A minibinder for a Thermoflexus nucleotidyltransferase domain

A cysteine sits on a helix in the middle of our site, with an exposed strand on one side and a pair of arginines nearby. It belongs to our target, a nucleotidyltransferase domain-containing protein from Thermoflexus.

Here is the target: MSINRKANIEEIYEIVQQIVEQFHPQSVILFGSYAYGEPGPESDVDLLVVMDTPLKEVDQAVEICRHVRCSFPIDLIVYKPDNFLKMIKMCDFMLIDIVNKGKILYERAHAGVDCESGGGLENQCARAPGAATPEL

And here is the starting minibinder, 74 residues long: PVHMEIVPASEVEKLVEEYKKLYEKYLGEKVKIIEKKNLIELRSKKGELLAIFQEDDKGQYYFAIIRNPEELNQ

The predicted pose of the binder on its target:
């Protein structure tokens, strides 16, 4: 009997917020059945996290798993920004599929004027064109 | 990818032994169980972290798979 439950979109955003607050990624992309399929109670929430880190990518994913709290199964993949771009340029089929079908749940502002500091949303600050978005 | 899910406390000992055997099958070597307070690690002979069982501050057990056993034969 599974004690894990199907996630709803609000719960997925709560995990993303835990990741953003603690790890400050460049972007977080949802893929797999929660992004474009029919998820059930045993379906994993598949997240790709693009972030700077001094750790190996797999070790960074472990650190994220140790610090997030959820009642549903998750799969995490971490890419450093340069490696993410490199693998897309090398036509990695998995990453291209994620970029084409996935949902960007968080993306850092490109110009560095991301104003969540209580000034409200500014048009320019809320956009991060080209961040974590490959041009293939 | 690193997988993580909640597991029942009553299943932890069974899962530790089950995954130790799975990893040993695919690696062809002994796997170490390292027990710490609120933490159990499965590691390869060289010290590579394969899986973790962790109890959080609310008593919830988390099972994380760092290396998928089936992928270790590559």

Every structure and effect I describe is a model's prediction, and none has been tested by experiment.

The binder's first strand pairs with the target's strand at Ile74 and Leu76, next to that cysteine, Cys65. Every swap is in the binder, and each design is built on and compared with the best so far, which I call the parent.

We begin with p.Asp56Leu, in the fourth strand, where the aspartate lies against target Arg69. The predicted call is a large loss of binding. The model cannot place this binder with confidence, perhaps because leucine removes a negative charge that suits the arginine.

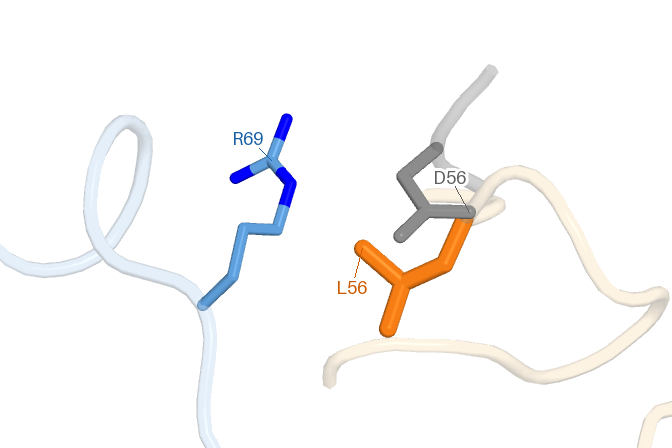
The p.Asp56Leu swap is laid onto the parent's pose near target Arg69, with the old side chain gray, the new one orange and target residues blue. In every panel, a dashed line is a polar contact in that particular model; the description keeps to bonds found in a majority of the models.

Next is p.Val2Ile. The valine touches target Ala61 and Cys65, and its backbone hydrogen-bonds to Leu76. By the calculation, the swap appears to compromise binding. Isoleucine keeps all this and also reaches target Val58, so the contacts do not explain the loss.

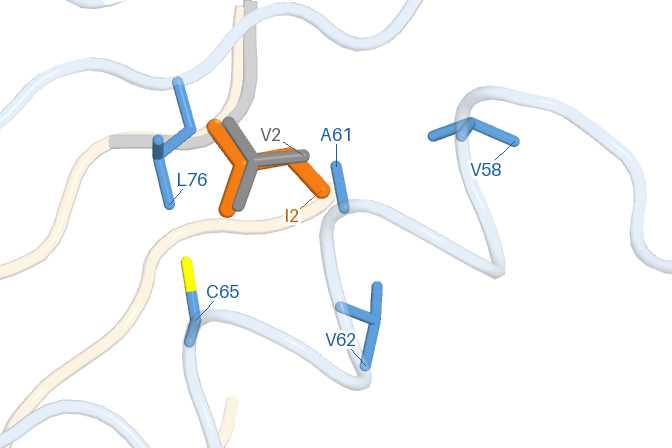
The p.Val2Ile swap appears with target Val58, Ala61, Val62, Cys65 and Leu76.

Now we try p.Ile66Val, in a binder loop resting on target Val62. Binding rises sharply, per the model. Valine keeps that contact, while binder Leu49 reaches Val62 too and binder Gln54 hydrogen-bonds to the backbone of target Arg66. The shorter side chain may let the sheet settle closer. This becomes the parent.

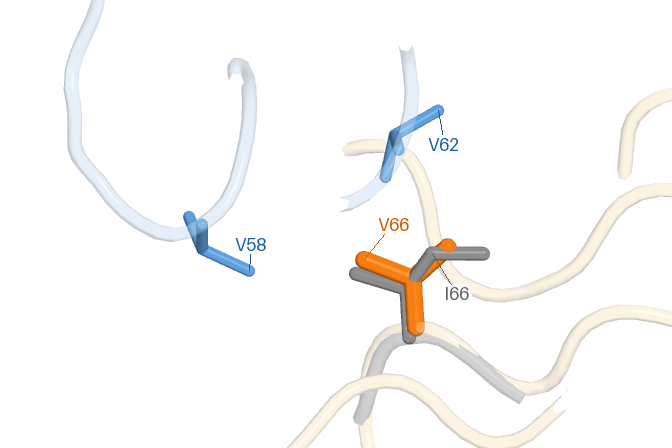
The p.Ile66Val swap appears with target Val58 and Val62.

Look at p.His3Glu, in the pairing strand, where histidine hydrogen-bonds to target Asp75. The prediction is much weaker binding. No dependable pose emerges, and repulsion from target Asp75 and Asp44 is a likely cause.

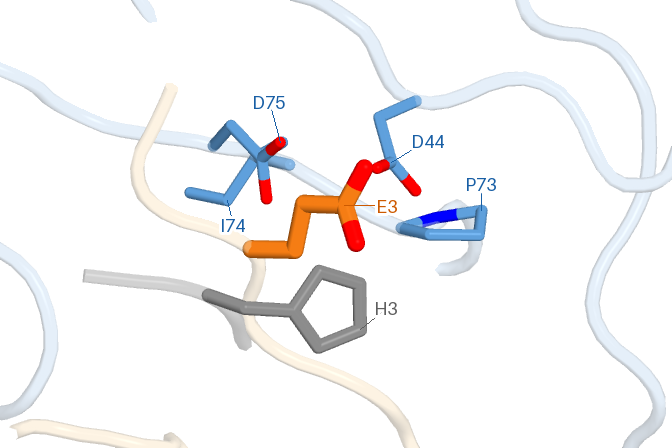
The p.His3Glu swap is laid onto the parent's pose by target Asp44, Pro73, Ile74 and Asp75.

One position along is p.Met4Leu. The methionine sits against target Cys65 and Ile74, with a backbone hydrogen bond to the latter. In the calculation, leucine appears to boost binding. It retains these contacts and adds target Cys70, while binder Ile6 gains Cys70 and Phe72, although some contacts elsewhere lapse. A branched side chain may fit this hydrophobic patch better, and we carry it forward.

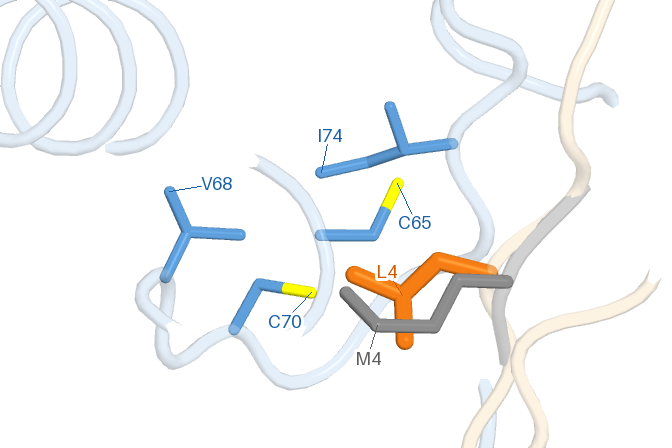
The p.Met4Leu swap appears with target Cys65, Val68, Cys70 and Ile74.

We try p.Tyr61Phe, taking the hydroxyl off a fifth-strand ring that touches target Ile3. Modelled binding drops. Phenylalanine has no lasting contact with the target, and binder Ile6 loses Phe72, so the hydroxyl may help position this edge of the interface.

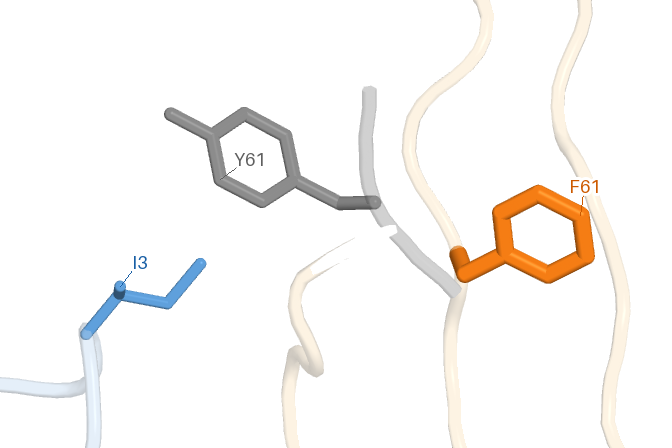
The p.Tyr61Phe swap appears with target Ile3.

Here we look at p.Ile6Pro with p.Ile52Leu. Binder Ile6 touches target Ile3, Cys70, Ser71 and Phe72, while binder Ile52 meets Arg66. The predicted call is enhanced binding. Proline gives up Ile3 but holds the loop residues, Leu52 stays on Arg66, and binder Leu4 gains target Val68. Proline may steady the end of the strand, though we cannot divide the credit. Both swaps join the parent.

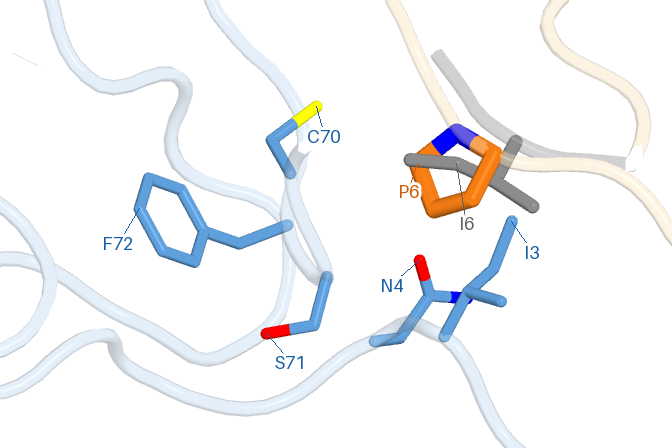
The p.Ile6Pro swap appears with target Ile3, Asn4, Cys70, Ser71 and Phe72.

On this parent we revisit p.His3Glu, again replacing the hydrogen-bond partner of target Asp75. By the calculation, binding appears badly compromised. The pose is once more uncertain, which fits the idea of repulsion between acids.

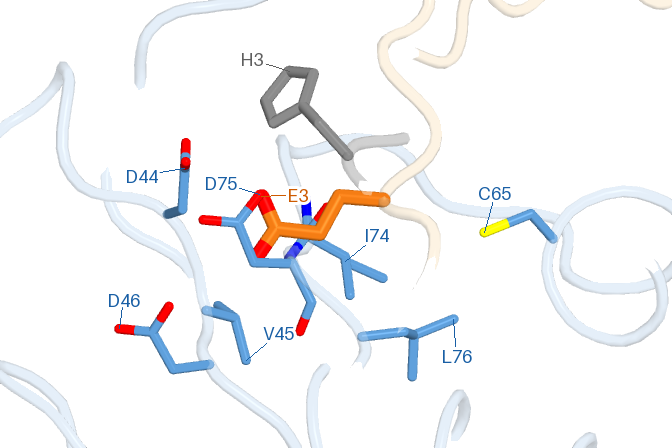
The p.His3Glu swap is laid onto the parent's pose among target residues including Asp44, Asp46 and Asp75.

Now try the opposite charge, p.His3Arg, at the same contact with target Asp75. Binding holds about steady, per the model. Arginine trades that hydrogen bond for a salt bridge to target Asp44, apparently an even exchange. The parent keeps histidine.

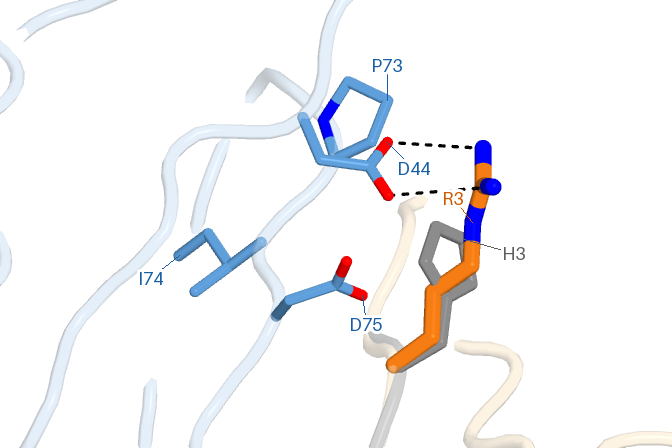
The p.His3Arg swap appears with target Asp44, Pro73, Ile74 and Asp75.

Consider p.Gln60Phe, at a fifth-strand position with no persistent target contact. The prediction is greatly reduced binding. The model finds no convincing complex, and the parent's contacts do not tell us why.

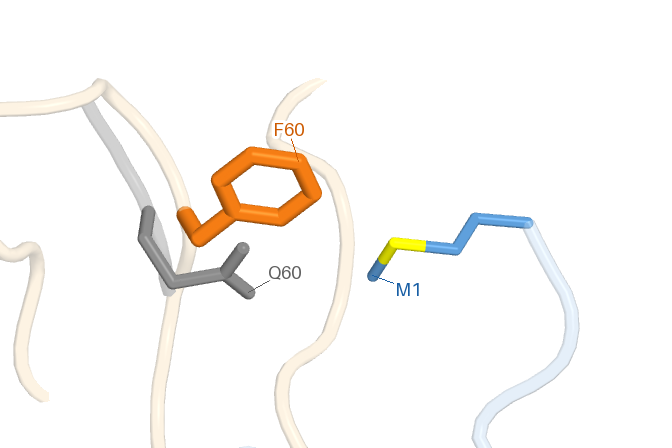
The p.Gln60Phe swap is laid onto the parent's pose near target Met1.

Next come p.Val2Leu and p.Leu52Asp together. The valine now touches target Ala61, Val62 and Cys65 while pairing with Leu76, and the leucine lies on Arg66. In the calculation, the pair appears to damage binding severely. There is no reliable pose to inspect. Crowding at position 2 would fit the isoleucine result, but the aspartate could equally be responsible.

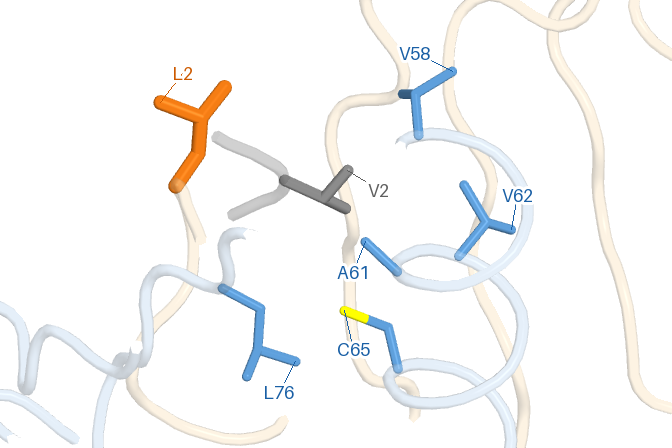
The p.Val2Leu swap is laid onto the parent's pose by target Val58, Ala61, Val62, Cys65 and Leu76.

We try p.Glu5Leu, where the glutamate leans on target Pro73. Modelled binding drops steeply. Leucine still touches Pro73, and binder Val2 loses target Val62, a small change that hardly explains so large an effect.

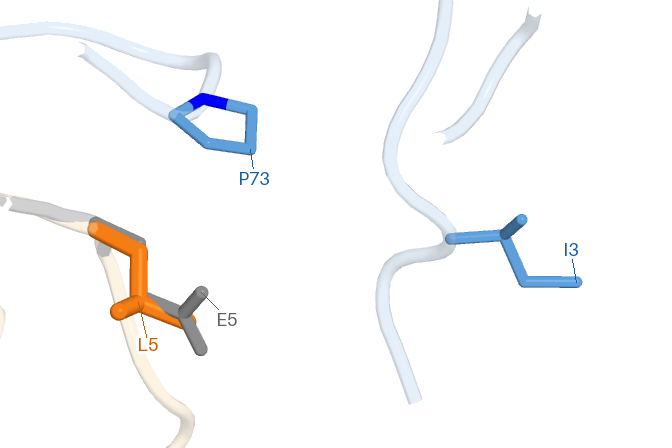
The p.Glu5Leu swap appears with target Ile3 and Pro73.

Look now at p.Ala64His, in the fifth strand, where alanine only grazes target Cys65. The predicted call is a large loss of binding. The binder's placement becomes uncertain, possibly because a polar ring fits poorly against the helix.

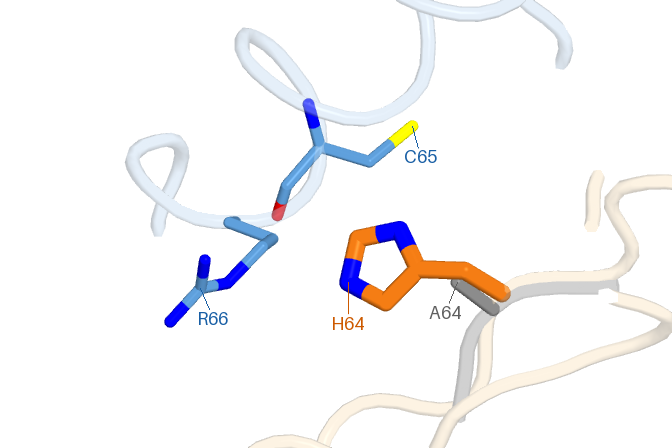
The p.Ala64His swap is laid onto the parent's pose by target Cys65 and Arg66.

Then we have p.His3Tyr with p.Gln54Glu. The histidine bonds to target Asp75, and the glutamine lies along Arg66, hydrogen-bonding to its backbone and side chain. By the calculation, binding appears to suffer greatly. No trustworthy pose remains. Tyrosine may be too bulky, and glutamate cannot donate a hydrogen bond to a backbone carbonyl, but neither effect is isolated.

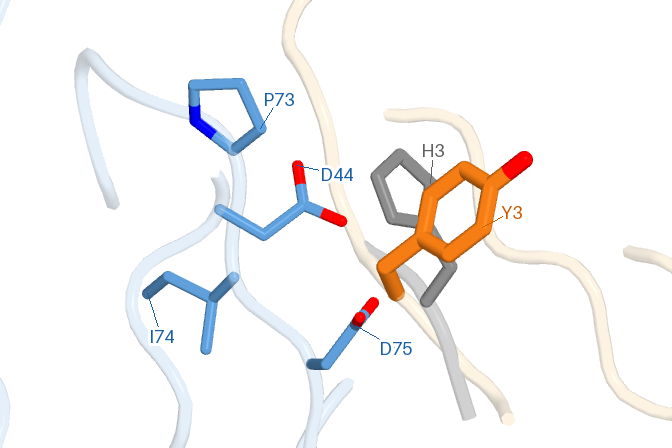
The p.His3Tyr swap is laid onto the parent's pose by target Asp44, Pro73, Ile74 and Asp75.

We try p.Gln54Gly alone, removing the side chain that holds target Arg66. Binding drops, per the model. Glycine makes no steady contact, and binder Tyr62 shifts from target Arg69 and Cys70 to Arg66. Other contacts form, but the glutamine's hydrogen bonds seem hard to replace.

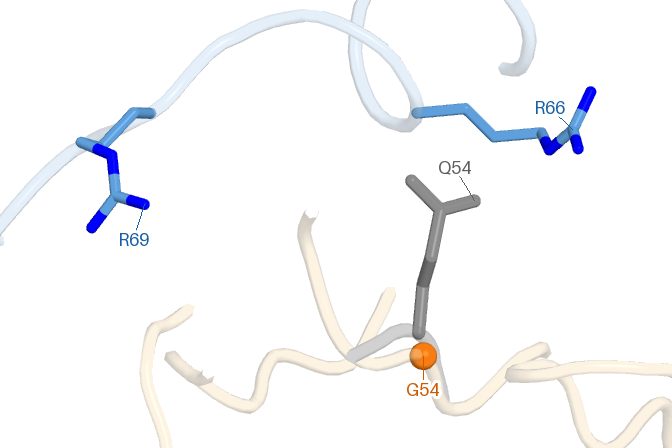
The p.Gln54Gly swap appears with target Arg66 and Arg69.

Consider p.Ala64Tyr with p.Val66Tyr, replacing the alanine that brushes target Cys65 and the valine on Val62. The prediction is far weaker binding. The model cannot settle on a complex. Either ring might hold the sheet away from the helix, consistent with the earlier swaps at these positions.

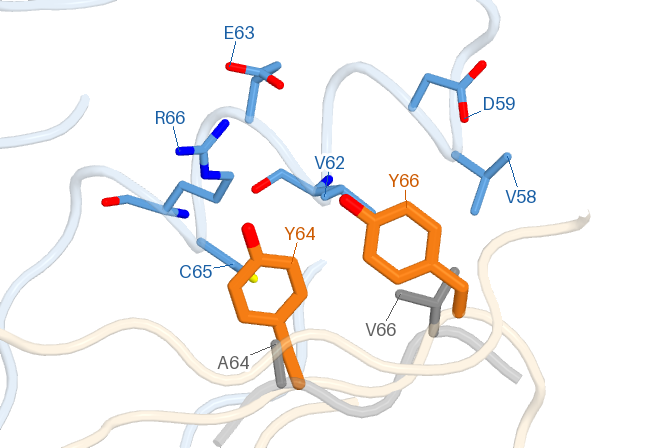
The p.Val66Tyr and p.Ala64Tyr swaps are laid onto the parent's pose by target residues including Val62, Cys65 and Arg66.

Now we combine p.Leu4Met, p.Leu39Glu and p.Asp57Glu. Binder Leu4 touches target Cys65, Val68 and Cys70, Leu39 in the third strand skims Arg66, and Asp57, in a loop, has no stable contact. In the calculation, the set appears roughly neutral. Binder Glu39 and Glu41 form salt bridges to Arg66, and Glu57 grazes Arg69. However, Met4 trades Cys70 for packing on Ile74, and binder Arg43 comes near the like-charged Arg66. Gains and losses may cancel, and the parent stays.

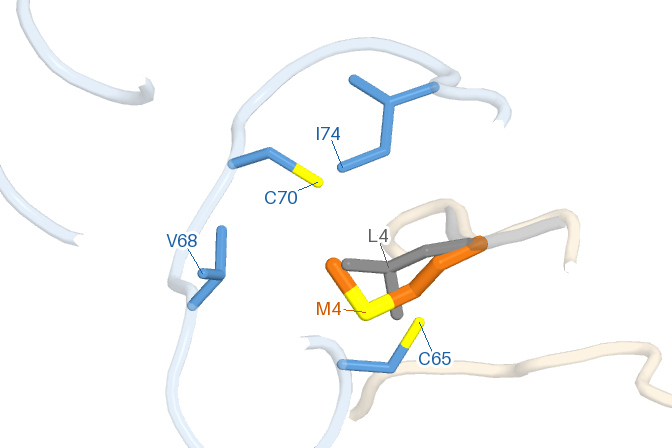
The p.Leu4Met swap appears with target Cys65, Val68, Cys70 and Ile74.

We try p.Leu39Glu and p.Asp57Glu with p.Ala64Ile. In the parent, Leu39 and Ala64 lightly touch target Arg66 and Cys65 respectively, and Asp57 stands clear. Modelled binding rises. Binder Glu39 and Glu41 again bridge to Arg66, Glu57 makes no steady contact, and Ile64 nestles against Cys65 and Arg66, although binder Leu52 leaves that arginine. Isoleucine may fill space that rings cannot use, but this design also differs from the previous one in keeping Leu4, so no single swap gets the credit. All three are kept.

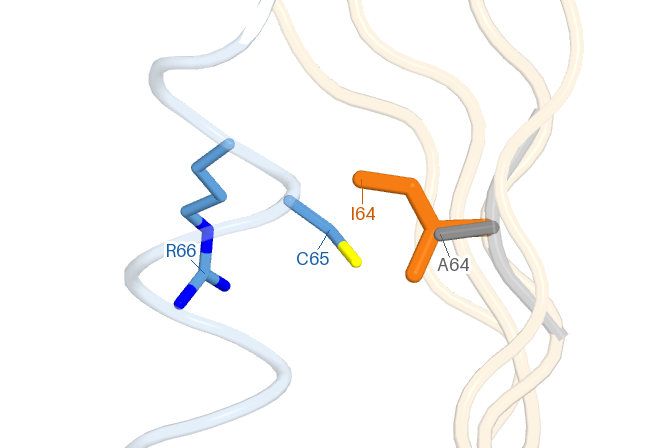
The p.Ala64Ile swap appears with target Cys65 and Arg66.

That design is the best overall, with a confidently modelled interface and predicted binding far better than the start. It carries p.Met4Leu, p.Ile6Pro, p.Leu39Glu, p.Ile52Leu, p.Asp57Glu, p.Ala64Ile and p.Ile66Val.

Here is its sequence: PVHLEPVPASEVEKLVEEYKKLYEKYLGEKVKIIEKKNEIELRSKKGELLALFQEDEKGQYYFIIVRNPEELNQ

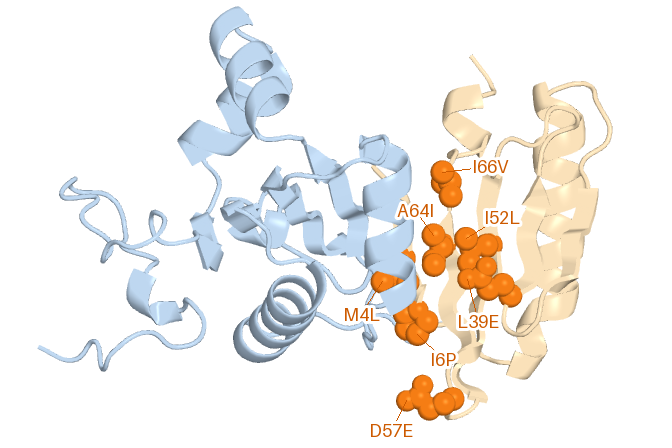
The whole final complex shows the target in pale blue, the binder in pale orange and the side chains that differ from the start as orange spheres.

So what does this target want? The predictions favor a binder strand paired with target Ile74 and Leu76, carrying valine at position 2 and leucine at 4 against the patch around Cys65, with proline fitting at 6. Binder position 3, facing the target's aspartates, takes histidine or arginine. Across the binder's sheet, they favor compact aliphatic side chains against the helix, valine at 66 and probably isoleucine at 64.

Around the target's arginines, the predictions favor binder Gln54 for hydrogen bonding and Asp56 beside Arg69, where it forms a salt bridge in the final model. Binder Glu39 and Glu41 complement Arg66, and Tyr62 covers Arg69 and Cys70. Binder Glu5 and Tyr61 are worth keeping too. What the predictions discourage is an acid at position 3, extra bulk at 2 or 66, leucine at 5 or 56, and rings at 60 or 64.